An arginine on a loop of the target, an ASCH domain-containing protein from Streptomyces, lay at the heart of the binding site, where it met side chains from the framework, CDR2 and CDR3 of the starting nanobody. All structures and effects on binding were computed, and none was measured.

Target sequence: MNSQSLFFHRDYLDAVRSGRKTTTVRFRDPVEMGPVSLVFELDEDVTVPGVVTQVTGKTVAQLSEEDARADGFRDLAELQDRLRYHYPRLTPADAVTIVHFRPAP

Starting nanobody: QVQLVESGGGLVQPGGSLRLSCAASRSDLRFSSVGWYRQAPGKERESVASHFVGRDPTYADSVKGRFTISRDNAKNTVYLQMNSLKPEDTAVYYCTTINRFKNEESWGQGTQVTVSS

Here is the predicted structure of the unmutated complex.
């Protein structure tokens, strides 16, 4: 069993814990199904145990409104803006991974 | 703002070796995925080696067994050991990092590797 982590900006802690954010869209961040540490960037990093329940591939062009809402955003435009901010060279044809996860009880 | 400075490129004969270094400043590589890309004249940039956070390194098929990516987190430095060099390896080599907390990708300016007799 490989130890793996998903790293998040601090603003997502509440959304993840509440179940509003059940996926994360990743670029060049390999993830496998199974146990995962959900790590949030705070003054002292907060680690929440979790599980990856599904991993699906899409191109950026294939992202949908439903993908955005599961990722914790209001709509696809907000998700797209966030992706452009983090990856200015990302194109619609680039492959991304939709990682489904939840906190472990 | 992360700054990446590559070094160690140069002219080498076929069959030779080079070790590229990439010094990162204002960055903490412990939480970064790192990689090397190369671009030959008239060709698209291609991934050579990647070392994602928490994973084993991966390599392009064309360099497997000849190239090794490594990092020294104490020196905040990424390396690419290149052995058994071929003329086809001639390219500008770029170091890249992605900080996984900030999800920000950074690139160096590149270092030239030329393999010629």
């Amino acid at each position: 069993m490989n130890s793996q982590s998903l790293f998040f900006h601090r603003d997502y802690l509440d959304a993840v814990r509440s179940g509003r954010k059940t996926t994360t869209v990743r670029f060049r961040d390999p993830v496998e199904m199974g146990p995962v540490s959900l790590v949030f960037e705070l003054d002292e990093d907060v680690t929440v145990p979790g599980v990856v329940t599904q991993v699906t591939g899409k191109t950026v062009a294939q992202l949908s409104e439903e993908d955005a809402r599961a990722d914790g955003f209001r709509d696809l435009a907000e998700l797209q803006d966030r992706l452009r901010y983090h990856y200015p060279r990302l194109t619609p044809a680039d492959a991304v991974t939709i990682v489904h996860f939840r906190p472990a009880p | 703002q992360v700054q990446l400075v590559e070094s160690g490129g140069g002219l080498v004969q076929p069959g030779g070796s080079l070790r590229l270094s990439c010094a990162a400043s204002r960055s903490d590589l412990r939480f970064s995925s790192v990689g090397w890309y190369r671009q030959a004249p008239g060709k698209e940039r291609e991934s050579v080696a990647s070392h994602f956070v928490g994973r084993d390194p991966t390599y392009a098929d064309s360099v497997k067994g000849r190239f090794t990516i490594s990092r020294d987190n104490a020196k905040n430095t990424v390396y690419l050991q290149m052995n058994s060099l071929k003329p086809e390896d001639t390219a500008v080599y770029y170091c890249t990092t992605i900080n996984r907390f900030k999800n920000e990708e950074s690139w160096g300016q590149g270092t030239q590797v030329t393999v010629s007799s």

Residues were numbered sequentially along each chain rather than by an antibody scheme, making this arginine the target's R28. Each step was compared with the baseline, the best design up to that point.

The first step, I98L+N103S in CDR3, was predicted to impair binding severely. I98 had rested against target R28 and Y87, while N103 had hydrogen-bonded to target Y87 and, through its backbone, to H86. The variant could not be placed reliably, and the effects of reshaping one side chain and shortening the other could not be separated.

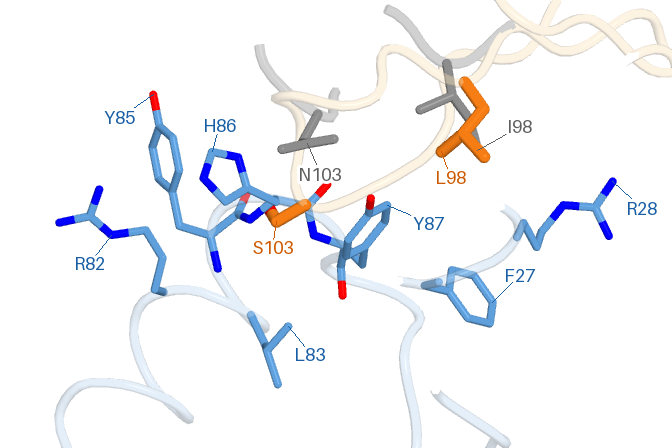
I98L+N103S near target R28, H86 and Y87, with old side chains in gray, new ones in orange and target residues in blue. Only one of the repeated predictions is pictured each time, with dashes for its possible hydrogen bonds; only those that persist from model to model count as bonds in the text.

F31M+I98T was also predicted to impair binding greatly. F31 in CDR1 had packed against target F7. Losing this aromatic pairing, making position 98 smaller and more polar, or both may have weakened the nonpolar contacts.

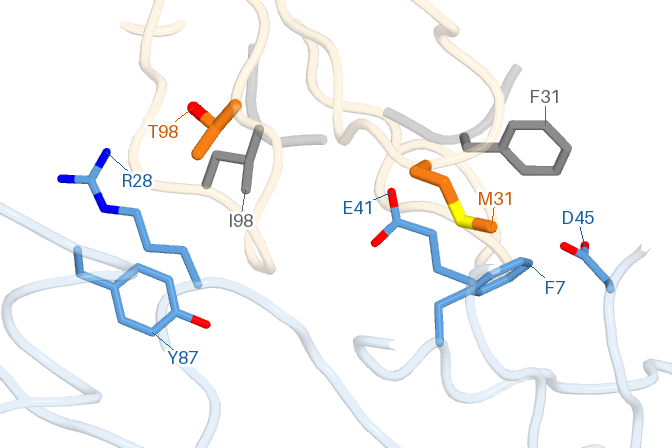
F31M+I98T with target F7, R28 and Y87.

For R55Y in CDR2, the prediction was a large impairment. The arginine had formed a salt bridge with target E32 and hydrogen bonds to target Q4 and the P30 backbone. Tyrosine lacks the charge to complement E32, a plausible reason why no dependable complex emerged.

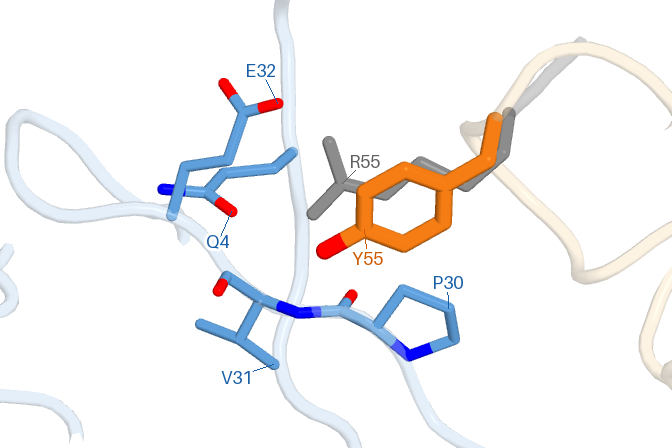
R55Y with target Q4, P30 and E32.

V53I, also in CDR2, left predicted binding essentially unchanged. Both side chains lay against target F7, so the extra carbon apparently added little. Valine was retained.

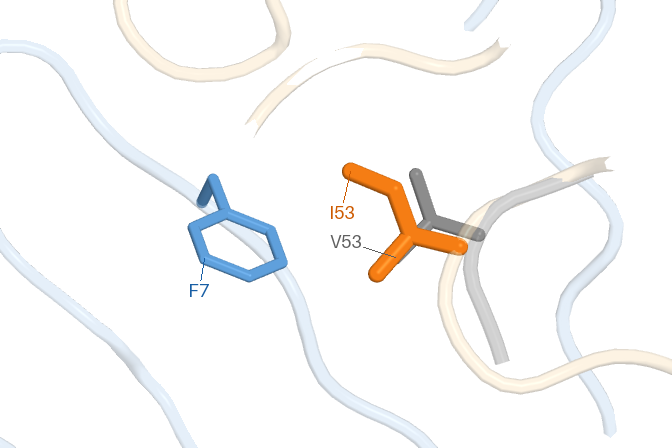
V53I beside target F7.

N103G was predicted to impair binding. Glycine removed the side chain that had touched target H86 and hydrogen-bonded to Y87. Its flexibility may also have loosened the stretch of CDR3 backbone that bonded to H86.

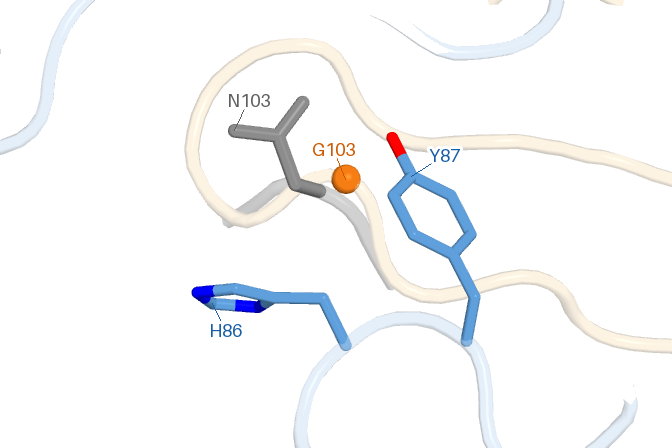
N103G with target H86 and Y87.

With R100G in CDR3, binding was predicted to be severely impaired. R100 had formed a salt bridge with target D29, packed against F7, and hydrogen-bonded to Y87 and the R28 backbone. Losing these contacts probably outweighed any relief from the nearby positive charge of target R26.

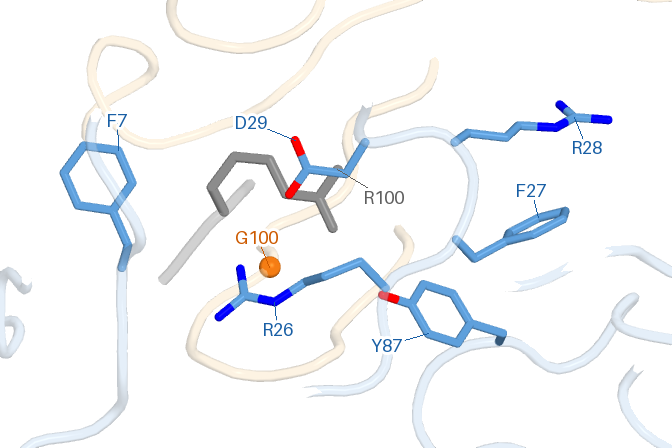
R100G with target F7, R26, R28, D29 and Y87.

G54N in CDR2 was predicted to improve binding greatly. Glycine had made no steady contact, whereas asparagine lay against target Q4 and hydrogen-bonded to the backbone of target S5 and P30. The neighboring binder residue R55 gave up its hydrogen bonds to Q4 and P30 and packed against P30 instead. An amide linking two stretches of target backbone seemed to more than repay that exchange, and this design became the baseline.

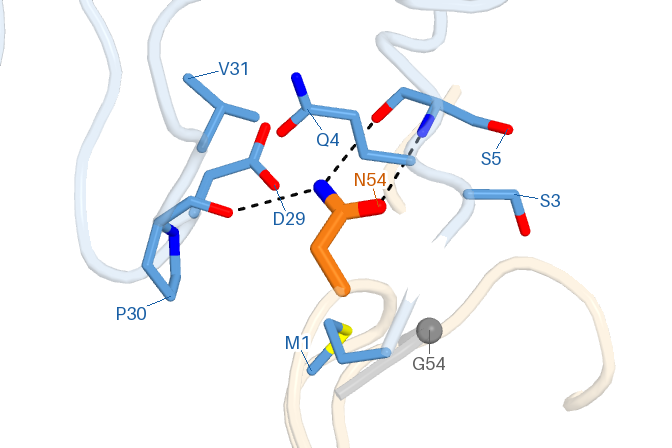
G54N with target Q4, S5 and P30.

On that baseline, K102L in CDR3 was predicted to impair binding sharply. Lysine had formed a salt bridge with target E41 and a hydrogen bond from its backbone to target H86. Leucine could in principle keep the backbone bond, so the missing charge was the likelier cause.

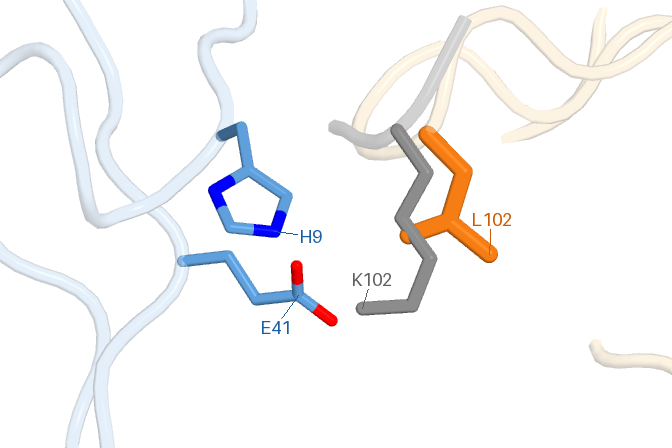
K102L with target H9 and E41.

R100K brought a large predicted impairment. In the baseline, R100 reached target F7, D29, Y87 and the backbone of F27 and R28. Lysine kept the positive charge, which suggested that this site also needed the flat guanidinium group of arginine and its several hydrogen-bond donors.

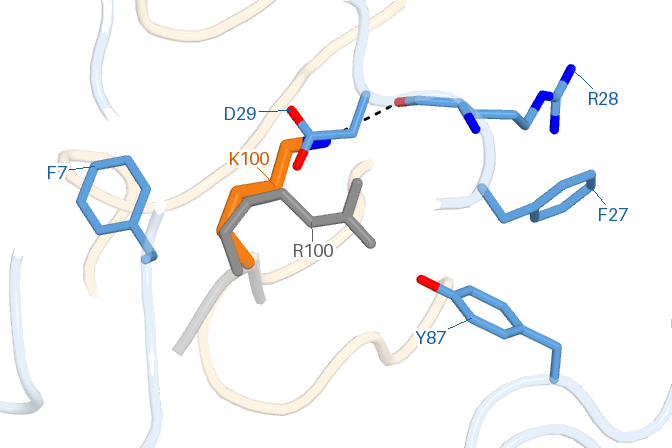
R100K with target F7, F27, R28, D29 and Y87.

Together, F52R+N103G were predicted to impair binding severely. F52 in CDR2 had covered target R28 and P30, and N103 had bonded to target H86 and Y87. N103G had already been unfavorable in the starting design, but this step could not establish each change's share.

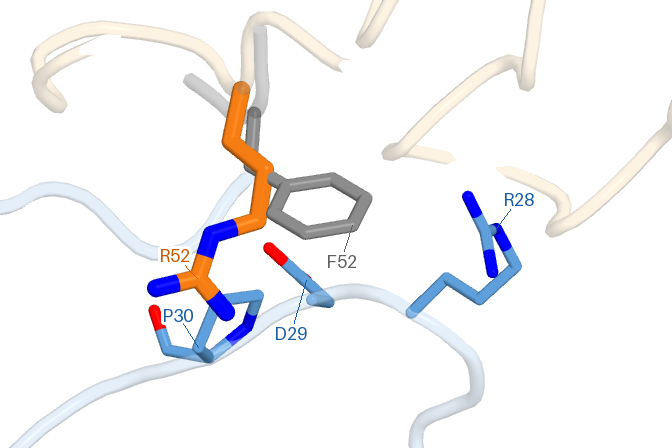
F52R, one of the two changes, with target R28, D29 and P30.

R55Y+E104A was likewise predicted to impair binding greatly. R55 had still held its salt bridge to target E32, whereas E104 in CDR3 had only grazed target Y85 and H86. The earlier result for R55Y alone pointed to the lost arginine, although a contribution from E104A could not be excluded.

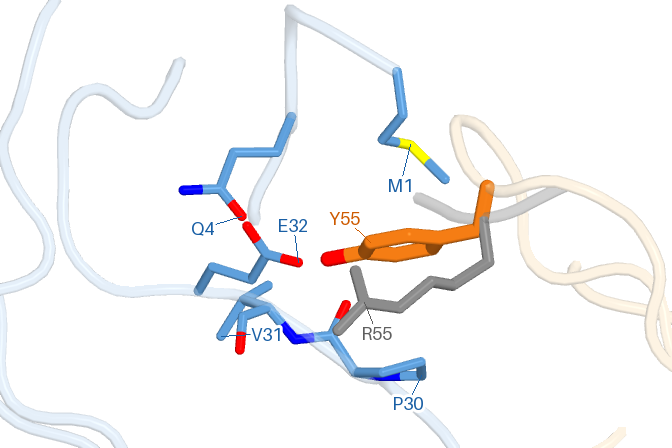
R55Y, one of the two changes, with target Q4, P30 and E32.

A large impairment was predicted for S50G in CDR2. Serine had made a hydrogen bond to target R28, and the variant gave no trustworthy binding arrangement. The lost bond may not explain the whole effect, since glycine could also have destabilized the local backbone.

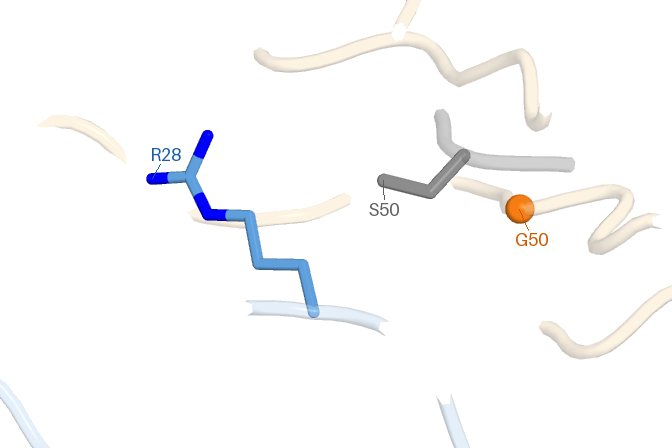
S50G beside target R28.

F52R on its own was predicted to impair binding severely, even with N103 intact. It replaced the ring lying against target R28 and P30 with a flexible, positively charged side chain. This probably cost packing and introduced repulsion from R28.

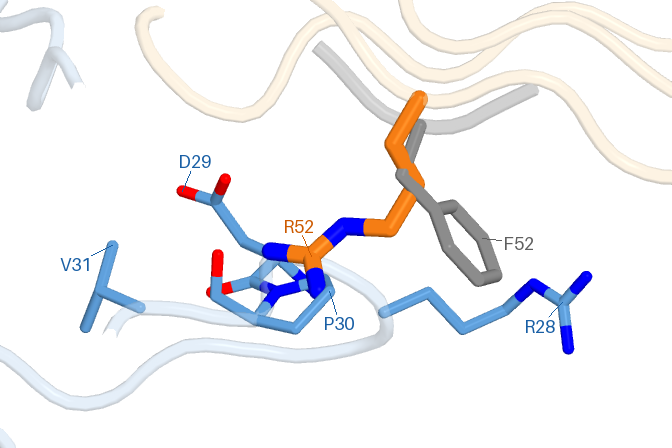
F52R with target R28, D29, P30 and V31.

S33T in CDR1 was predicted to improve binding. Serine had only brushed target R28, while threonine packed against it and hydrogen-bonded to its backbone, perhaps because the added methyl group filled space and oriented the hydroxyl. Binder T96 gained a hydrogen bond to R28 as binder Y37 lost one. Binder I98 also gained contact with target F27, and N54 lost its bond to the target P30 backbone. The change joined G54N in the baseline.

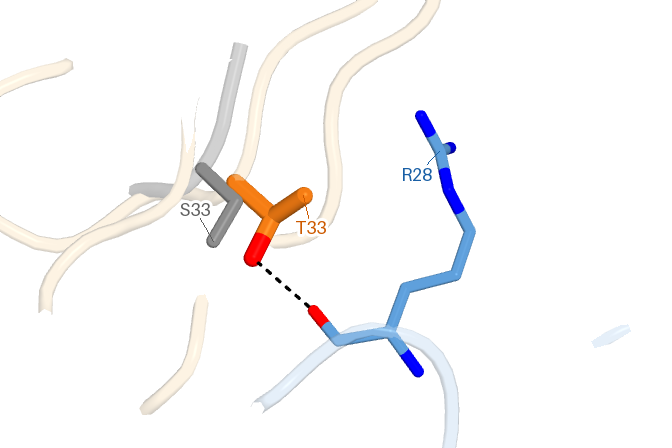
S33T beside target R28.

The pair F52Y+N103Q was predicted to improve binding further and was carried forward. Y52 kept the ring contacts with target R28 and P30. N103 had by then retained only its backbone hydrogen bond to target H86. Q103 preserved that bond, packed against target R26 and H86, and hydrogen-bonded to Y87 and the F7 backbone. These contacts suggested a benefit from the longer reach of glutamine, but neither change was tested alone.

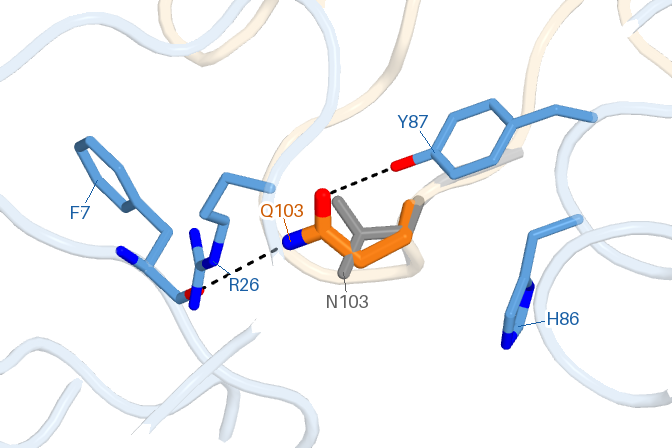
N103Q, one of the two changes, with target F7, R26, H86 and Y87.

G35R in CDR1 was predicted to impair binding greatly. Glycine had made only marginal contact with target R28, and the variant could not be positioned with confidence. A bulky, positive side chain there probably crowded the interface and repelled R28.

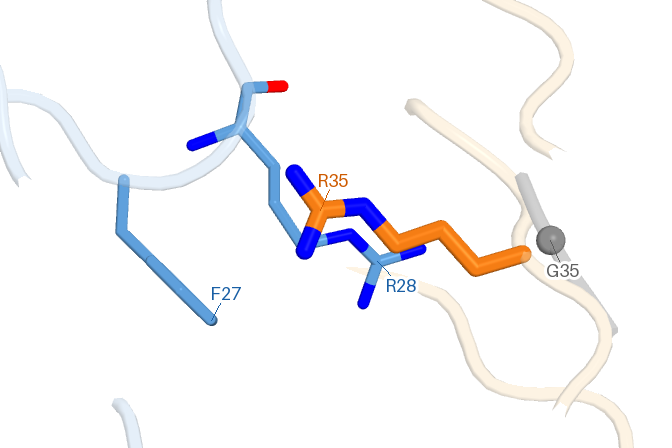
G35R with target F27 and R28.

The best design overall carried S33T+F52Y+G54N+N103Q. It was predicted to bind far better than the starting nanobody, with a confidently modelled interface.

Final nanobody: QVQLVESGGGLVQPGGSLRLSCAASRSDLRFSTVGWYRQAPGKERESVASHYVNRDPTYADSVKGRFTISRDNAKNTVYLQMNSLKPEDTAVYYCTTINRFKQEESWGQGTQVTVSS

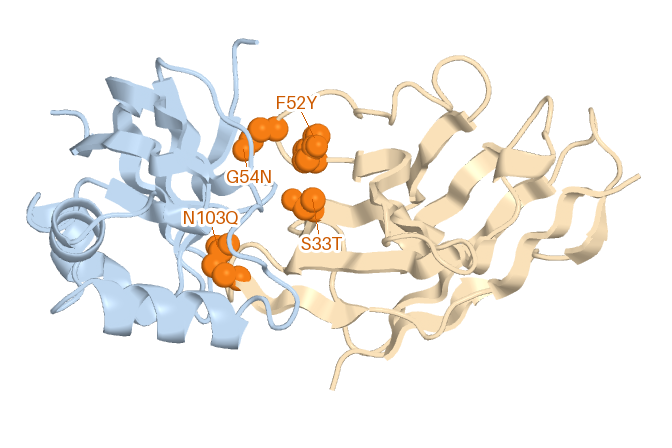
The whole final complex, with the target in pale blue, the binder in pale orange and side chains that differ from the start as orange spheres.

Overall, the predictions favored a binder that enclosed target R28 in uncharged side chains: threonine at 33, serine at 50, an aromatic ring at 52 and probably isoleucine at 98, which was changed only in pairs. Positive charge was favored opposite the target's acidic residues, with binder R55 facing E32, R100 facing D29 and K102 facing E41. Target F7 was met by the binder's hydrophobic F31, F101 and either valine or isoleucine at 53. Amides that reached the target backbone were favored at binder position 54 and, alongside Y52, at 103.

The predictions argued against arginine at binder positions 35 or 52, uncharged replacements at 55 or 102, lysine in place of R100, and glycine at 50, 100 or 103. They favored keeping the salt bridges while modestly enlarging side chains that could add hydrogen bonds to the target backbone.